# Changes to a minibinder against an archaeal ArsR family regulator

The target is an ArsR family transcriptional regulator from a Candidatus Woesearchaeota archaeon.

Target sequence: MINMNFHDEKTLFRTLFGDTPKIRVLEYLLEGRELDHSIGDIAEGAGINRVTLFRMWNEMGKAQIITHTRDIGNAKLYKLNVNNSYVKILVDLFDRIINVDFQEEKLKKKVLVQ

Starting binder: QTVEEILERMLEMYEAYRKAYREGYQSGDPNTEEFREFFKEFRSEIKQFRSEIRKLIRQRLLEEEEEEEQ

Backbone model:
């Protein structure tokens, strides 16, 4: 629930594509692509409010980025649509970016001054 | 403990997480409470490792700068 101790450092993924609500949601879904999630879980995990998530949800569904999996009571569960060919490319890109992100931490040069 | 050692541990943890899901998928539905909690813990630890690594890199750069000035 609370994630204060980590300062939520910007990842390379968010640096490259922008640290926006949509990118935070994509990052969450990519990290947990094997699971389905409720809207509440996604909003909490991505660190955004539910209203913001609802605004993007129809667009993401129309783009076939997400898919509905099942209902548990009143909650609808969704996951990243890993059978979509564009999503497969995104997954591969994300995993490669993770490796680059770690290598950039190792390169620690003053040239990276902000 | 070096930055390189911590980075290797982070990559090993990421791969262990992926392996656990691959093995869980072969044995049934991965959507279990156990795997959900593991996912949450994994995310929390990766964020913590990233923060720790950035602190160590900053400290190492400062130490190198001080040695050059001496």
């Amino acid at each position: 629930m609370i994630n204060m101790n980590f300062h939520d450092e910007k990842t390379l993924f968010r640096t490259l594509f922008g640290d926006t609500p949509k990118i935070r949601v994509l990052e969450y879904l990519l990290e947990g692509r094997e699971l389905d999630h409720s809207i509440g879980d996604i909003a909490e995990g991505a660190g955004i409010n539910r209203v913001t998530l609802f605004r993007m949800w129809n667009e993401m569904g129309k783009a076939q980025i997400i898919t509905h999996t099942r209902d548990i009571g009143n909650a609808k569960l969704y996951k990243l649509n890993v059978n979509n060919s564009y999503v497969k490319i995104l997954v591969d890109l994300f995993d490669r970016i993770i490796n680059v992100d770690f290598q950039e931490e190792k390169l620690k040069k003053k040239v990276l001054v902000q | 403990q070096t930055v390189e050692e911590i980075l290797e541990r982070m990559l090993e943890m990421y791969e262990a997480y992926r392996k656990a899901y691959r093995e869980g998928y072969q044995s049934g539905d991965p959507n279990t409470e156990e795997f959900r909690e593991f996912f949450k813990e994994f995310r929390s630890e990766i964020k913590q490792f990233r923060s720790e690594i950035r602190k160590l890199i900053r400290q190492r750069l400062l130490e190198e700068e001080e040695e050059e000035e001496q």

All structures and binding effects described here were computed, not measured.

## Step 1: Tyr21→His, Phe35→Glu, Arg50→Asn

In the starting binder, Tyr21 lay against target Glu34 and Leu35, Phe35 grazed Leu35, and Arg50 touched Glu9 and formed a salt bridge with Asp101. Replacing all three reduced predicted binding. The variant could not be placed reliably, so no single change could be blamed.

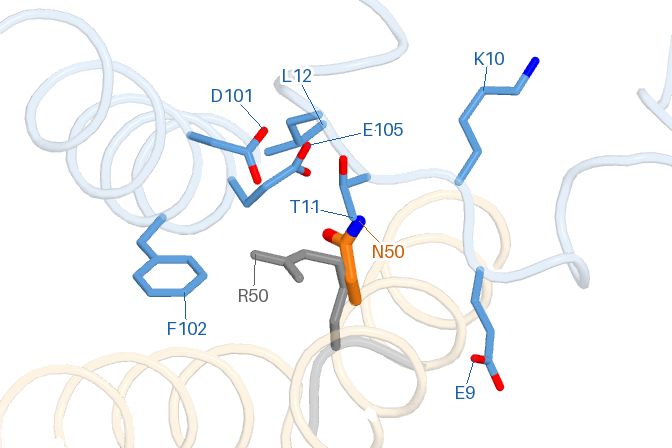
Arg50→Asn near target Glu9, Asp101 and Glu105, with the old side chain gray, the new one orange and target residues blue. The close-ups each come from a single predicted structure, whose polar contacts are dashed; the text follows the consensus of the predictions, so the two can differ.

## Step 2: Phe35→Leu, Arg50→Leu, Ile53→Phe

Binder Phe35 and Arg50 were changed again, along with Ile53, which rested on target Glu105. The combination was predicted to be harmful. Its placement was uncertain, though leucine could not have kept the salt bridge to Asp101.

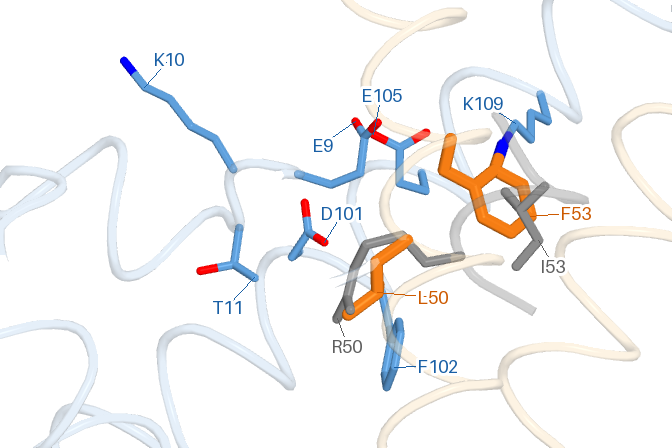
Arg50→Leu and Ile53→Phe near target Glu9, Asp101 and Glu105.

## Step 3: Tyr21→Leu, Arg36→Val, Ser51→Gly

Binder Arg36 held target Asp36 by a salt bridge and a backbone hydrogen bond, Tyr21 met Glu34 and Leu35, and Ser51 brushed Phe6, His7 and Glu9. The variant was inferior by the score. No dependable pose emerged, but valine lacks arginine's charge, and glycine can weaken a helix.

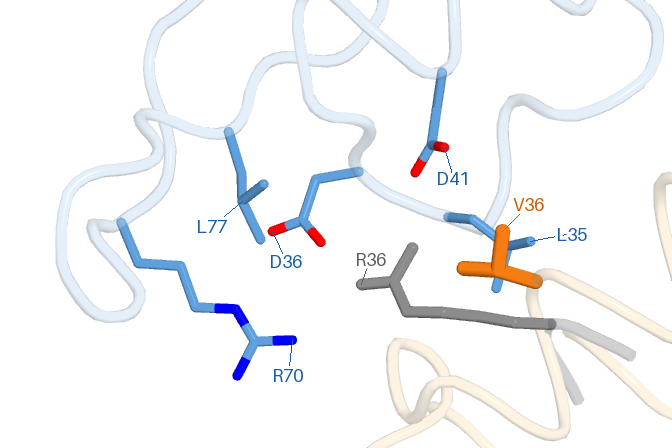
Arg36→Val near target Leu35, Asp36 and Arg70.

## Step 4: Phe39→His

Phe39, on the binder's second helix, nestled among target Tyr28, Glu31, Gly32, Leu35 and His37. With histidine, predicted binding was reduced. The binding geometry was unresolved, but a smaller, more polar ring probably suited this partly nonpolar pocket less well.

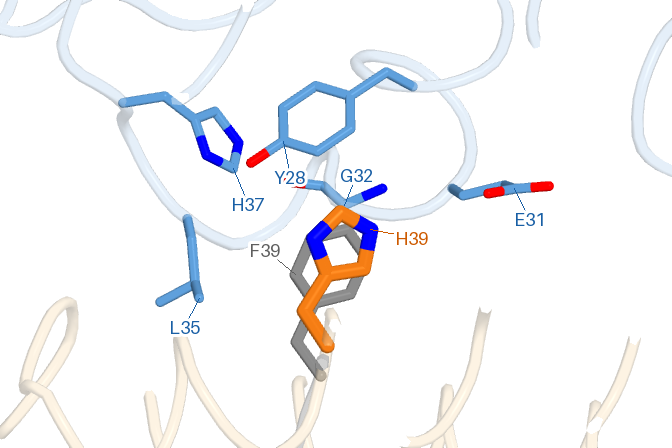
Phe39→His among target Tyr28, Glu31, Gly32, Leu35 and His37.

## Step 5: Leu11→Phe, Lys47→Arg, Arg50→Trp

Binder Leu11 leaned on target Phe102, Lys47 just reached Asp8, and Arg50 paired with Asp101. Predicted binding was essentially unchanged. Without a trustworthy pose, this was weak evidence that each change was harmless. The starting design remained the parent.

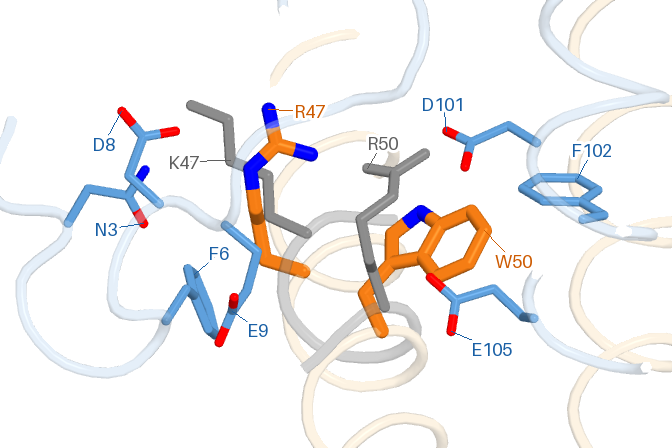
Arg50→Trp and Lys47→Arg near target Asp8, Glu9 and Asp101, with the variant laid onto the parent's pose.

## Step 6: Leu7→Asp, Tyr21→Phe, Glu65→Asp

Binder Leu7 touched target Phe102, Glu105 and Lys106, Tyr21 covered Glu34 and Leu35, and Glu65 had no lasting contact. The modelled interface improved, and this variant became the parent.

Asp7 lay against Lys106 and formed a salt bridge with Lys109. Phe21 kept the tyrosine's partners, and binder Pro30 gained contact with Glu34. The new charge pair or the loss of the tyrosine hydroxyl may have helped, but their effects were not separated.

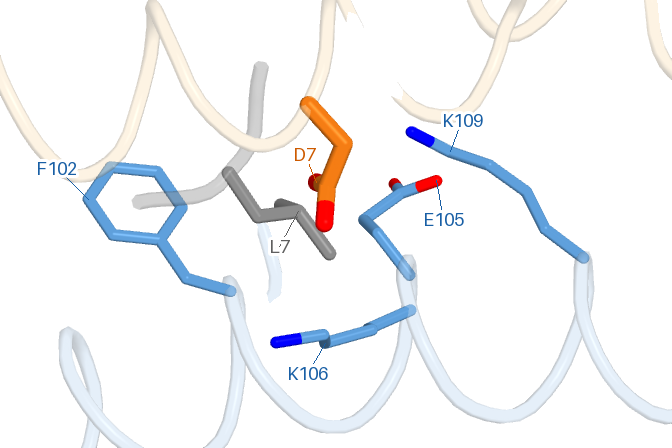
Leu7→Asp near target Phe102, Glu105, Lys106 and Lys109.

## Step 7: Asp7→Val

This change removed the binder aspartate that paired with target Lys109 and touched Lys106. Predicted binding was improved, and valine was carried forward.

Val7 still rested on Lys106, while binder Ile53 regained contact with Glu105. The salt bridge was evidently dispensable. A small nonpolar group may have fitted better against the lysine's hydrocarbon stem, without placing a negative charge near Glu105.

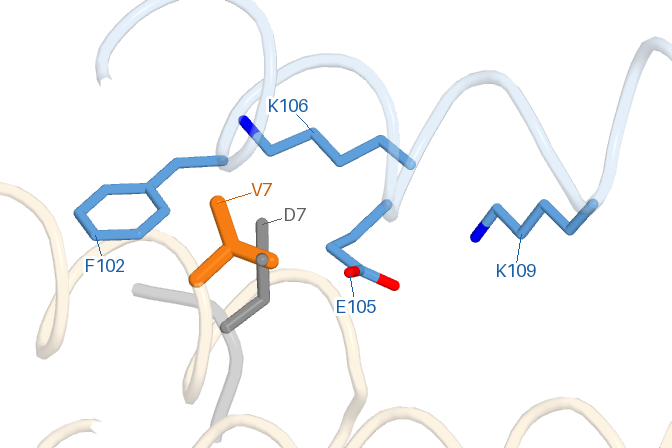
Asp7→Val near target Glu105, Lys106 and Lys109.

## Step 8: Arg50→His

In this parent, binder Arg50 touched target Glu9 and Thr11 and formed salt bridges with Asp101 and Glu105. Histidine was predicted to destabilize the complex.

His50 kept Thr11 and hydrogen-bonded to Asp101, but both salt bridges disappeared, as did the hydrogen bond from binder Tyr17 to the Glu31 backbone. A short, mostly neutral side chain probably served this acidic patch less well.

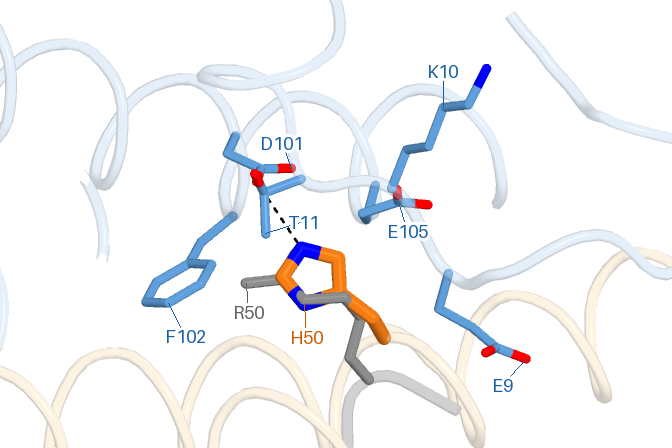
Arg50→His near target Thr11, Asp101 and Glu105.

## Step 9: Glu4→Val, Leu61→Ile, Glu64→Lys

Binder Glu4 paired with target Lys109, Leu61 lay on Leu112, and Glu64 skimmed Val113. The modelled interface deteriorated. Val4 only grazed Lys106, and neither Ile61 nor Lys64 kept a steady contact. The lost salt bridge and the lost nonpolar contact were both plausible causes.

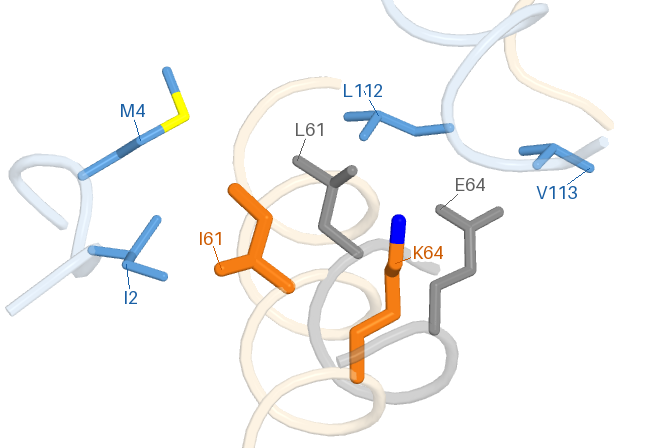
Leu61→Ile and Glu64→Lys near target Leu112 and Val113.

## Step 10: Arg43→Ile

Binder Arg43 lay along target Tyr28, formed a salt bridge with Glu31 and hydrogen-bonded to the Gly45 backbone. Isoleucine proved inferior by the score. It merely touched Glu31, suggesting that this site rewarded arginine's reach and polar tip.

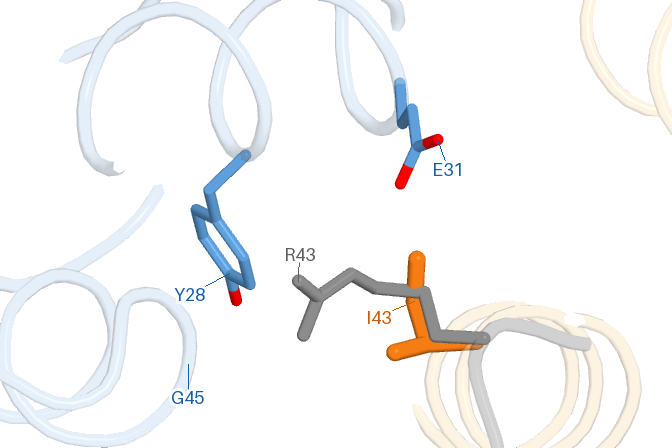
Arg43→Ile among target Tyr28, Glu31 and Gly45.

## Step 11: Glu64→Lys

The charge reversal at binder Glu64, which had only glancing contact with target Val113, was now made alone. It was predicted to be helpful and entered the parent.

Lys64 only brushed Leu112, so contacts did not explain the gain. The result suggested that the loss in step 9 came from the changes at positions 4 or 61.

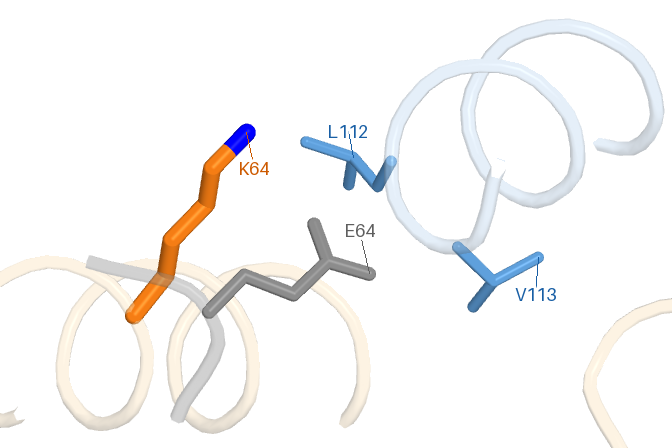
Glu64→Lys near target Leu112 and Val113.

## Step 12: Leu62→Ala

Leu62, late in the binder's second helix, made no persistent contact with the target. Its replacement was predicted to be harmless, leaving the score about level. Alanine likewise stayed clear of the interface, and the parent was retained.

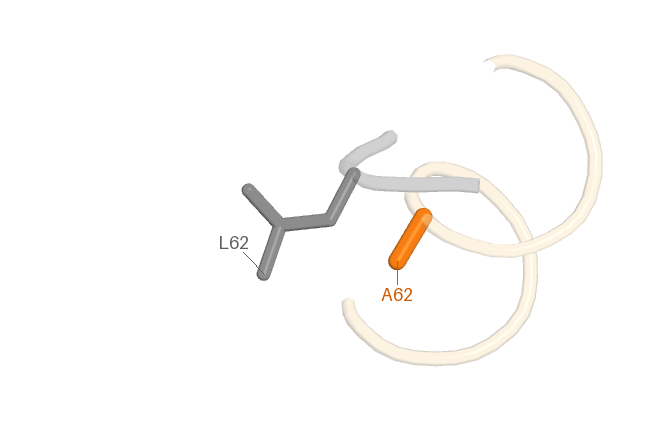
Leu62→Ala, with no target residue close enough to be drawn.

## Step 13: Arg54→Ala

Binder Arg54 formed salt bridges with target Glu9 and Glu105 and hydrogen-bonded to the Lys10 backbone, although it sat near the like-charged Lys108. Predicted binding was sharply reduced.

Ala54 held no steady contact. Binder Arg50 also lost its bridge to Glu105, and Arg58 its bridge to Glu9. Arg54 thus appeared to anchor a network joining a target loop and helix.

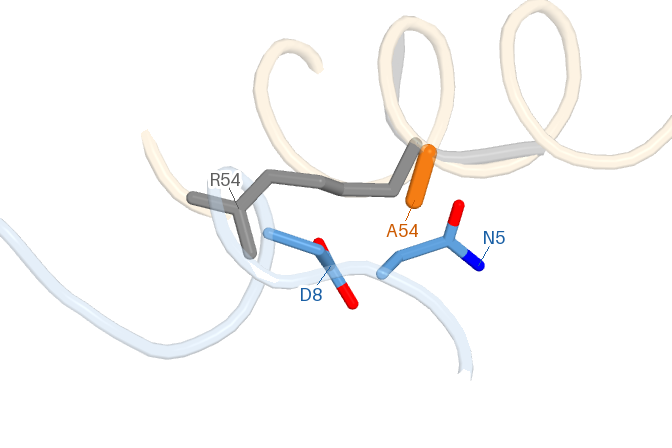
Arg54→Ala with target Asn5 and Asp8, the old binder laid onto the new pose.

## Step 14: Phe21→Met

Phe21, on the binder's first helix, packed against target Glu34 and Leu35. Methionine was predicted to stabilize the complex and was kept.

Met21 had the same partners, while binder Val7 lost a contact with Glu105. The contacts offered no clear explanation, though a flexible nonpolar chain may have followed the target loop better than a rigid ring.

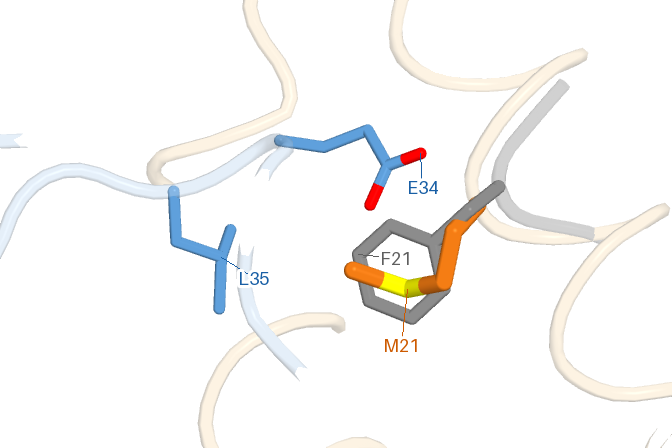
Phe21→Met beside target Glu34 and Leu35.

## Step 15: Arg22→Lys, Arg50→Tyr

Binder Arg22 scarcely reached target Glu34, whereas Arg50 bridged Asp101 and Glu105. Together, the changes reduced predicted binding.

Lys22 stayed marginal. Tyr50 touched Thr11 and hydrogen-bonded to Asp101, but made no salt bridge. New contacts from binder Phe42 to Glu31, and from Ile46 and Phe49 to Phe102, did not compensate. The lost charge was a likely cause, as with histidine, although it was not isolated here.

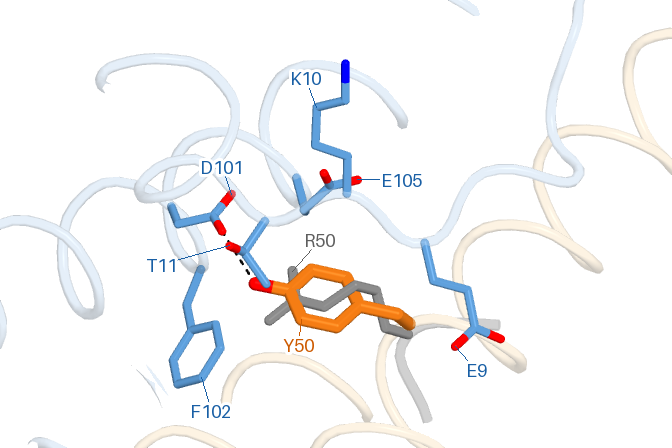
Arg50→Tyr near target Thr11, Asp101 and Glu105.

## Step 16: Leu11→Gln, Tyr25→Val

Binder Leu11 rested on target Phe102, and Tyr25 on Glu34. The variant was superior by the score and became the parent.

Gln11 and Val25 kept those partners. Binder Arg18 gained a hydrogen bond to the Glu31 backbone, while Ile53 left Glu105. That bond had also appeared in inferior variants, so it was not a sufficient explanation, and neither change could be credited alone.

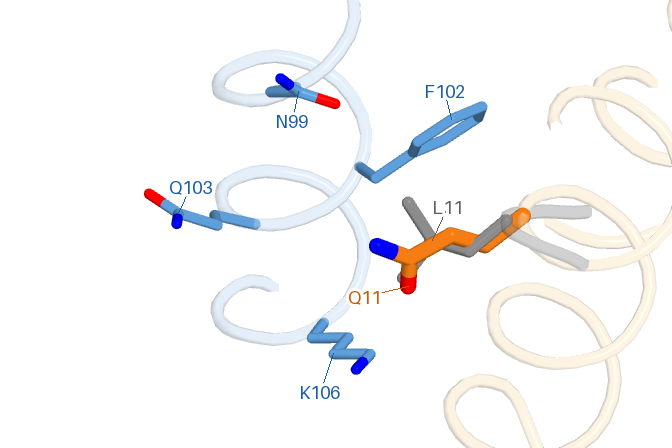
Leu11→Gln near target Asn99, Phe102, Gln103 and Lys106.

## Step 17: Arg36→Val

Binder Arg36, which gripped both the side chain and backbone of target Asp36 despite the nearby positive Arg70, was now replaced alone. The modelled interface deteriorated greatly.

Val36 made no lasting contact, and the binder adopted a different pose. Arg36 probably fixed this end of the binder in place, and its loss may also have contributed in step 3.

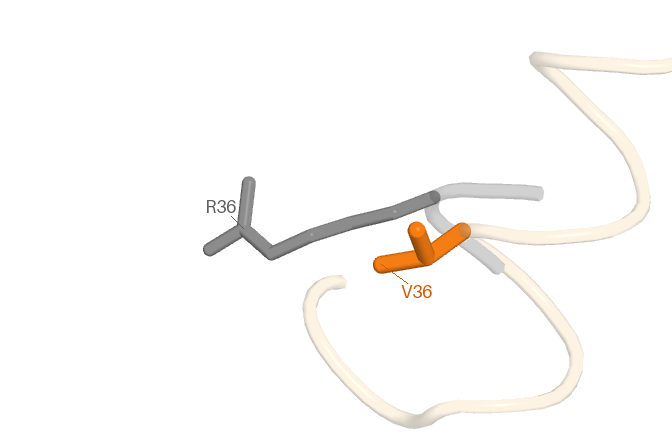
Arg36→Val, with the old binder laid onto the new pose and no target residue close enough to be drawn.

## Step 18: Arg43→Asn, Arg50→Asp, Ser51→Pro

Binder Arg43 paired with target Glu31, Arg50 paired with Asp101 and Glu105, and Ser51 lightly touched Phe6, His7 and Glu9. These changes were predicted to be severely harmful.

No reliable pose was found. Lost salt bridges, an aspartate facing acidic residues and a proline within a helix could each have contributed.

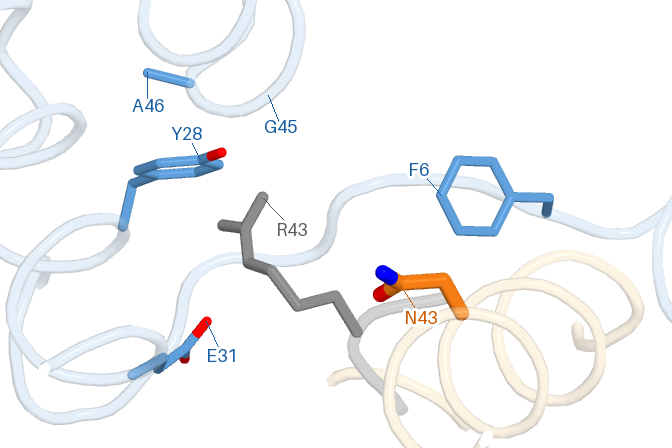
Arg43→Asn near target Tyr28, Glu31 and Gly45, with the variant laid onto the parent's pose.

## The resulting design

The best design came from step 16. It carried Leu7→Val, Leu11→Gln, Tyr21→Met, Tyr25→Val, Glu64→Lys and Glu65→Asp. Its predicted binding was far better than that of the start, and its interface was modelled with confidence.

Final binder: QTVEEIVERMQEMYEAYRKAMREGVQSGDPNTEEFREFFKEFRSEIKQFRSEIRKLIRQRLLEKDEEEEQ

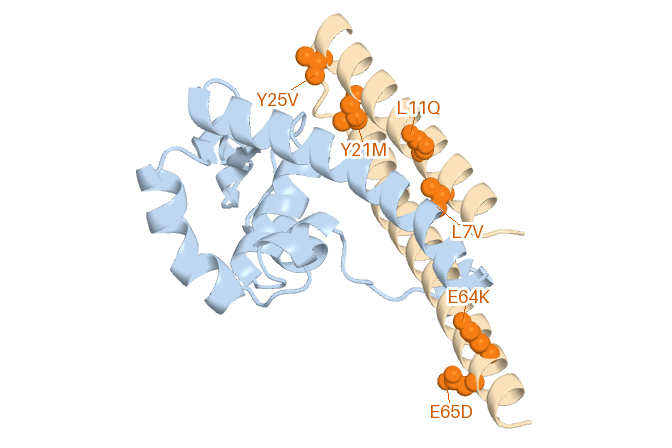
The whole final complex, with the target pale blue, the binder pale orange and the side chains that differ from the start as orange spheres.

## What this target wants from a binder

The predictions favored long, positive side chains on the binder's second helix: Arg36 for target Asp36, Arg43 for Glu31, Arg50 for Asp101 and Glu105, and Arg54 for Glu9 and Glu105. Among single changes, removing Arg36 or Arg54 cost the most. Phenylalanine was preferred to histidine at binder position 39, beside target Tyr28 and Leu35.

On the first helix, the models favored valine over aspartate at position 7 and methionine over phenylalanine at position 21. In the final model, binder Val7, Met10, Gln11 and Tyr14 covered target Phe102, while Met21, Val25 and Pro30 lined the loop bearing Glu34 and Leu35. At the periphery, lysine was preferred to glutamate at binder position 64, and position 62 tolerated alanine.

The predictions argued against replacing the anchoring arginines with short or neutral side chains and, less certainly, against changing binder Glu4 and Leu61 together or putting proline within the second helix.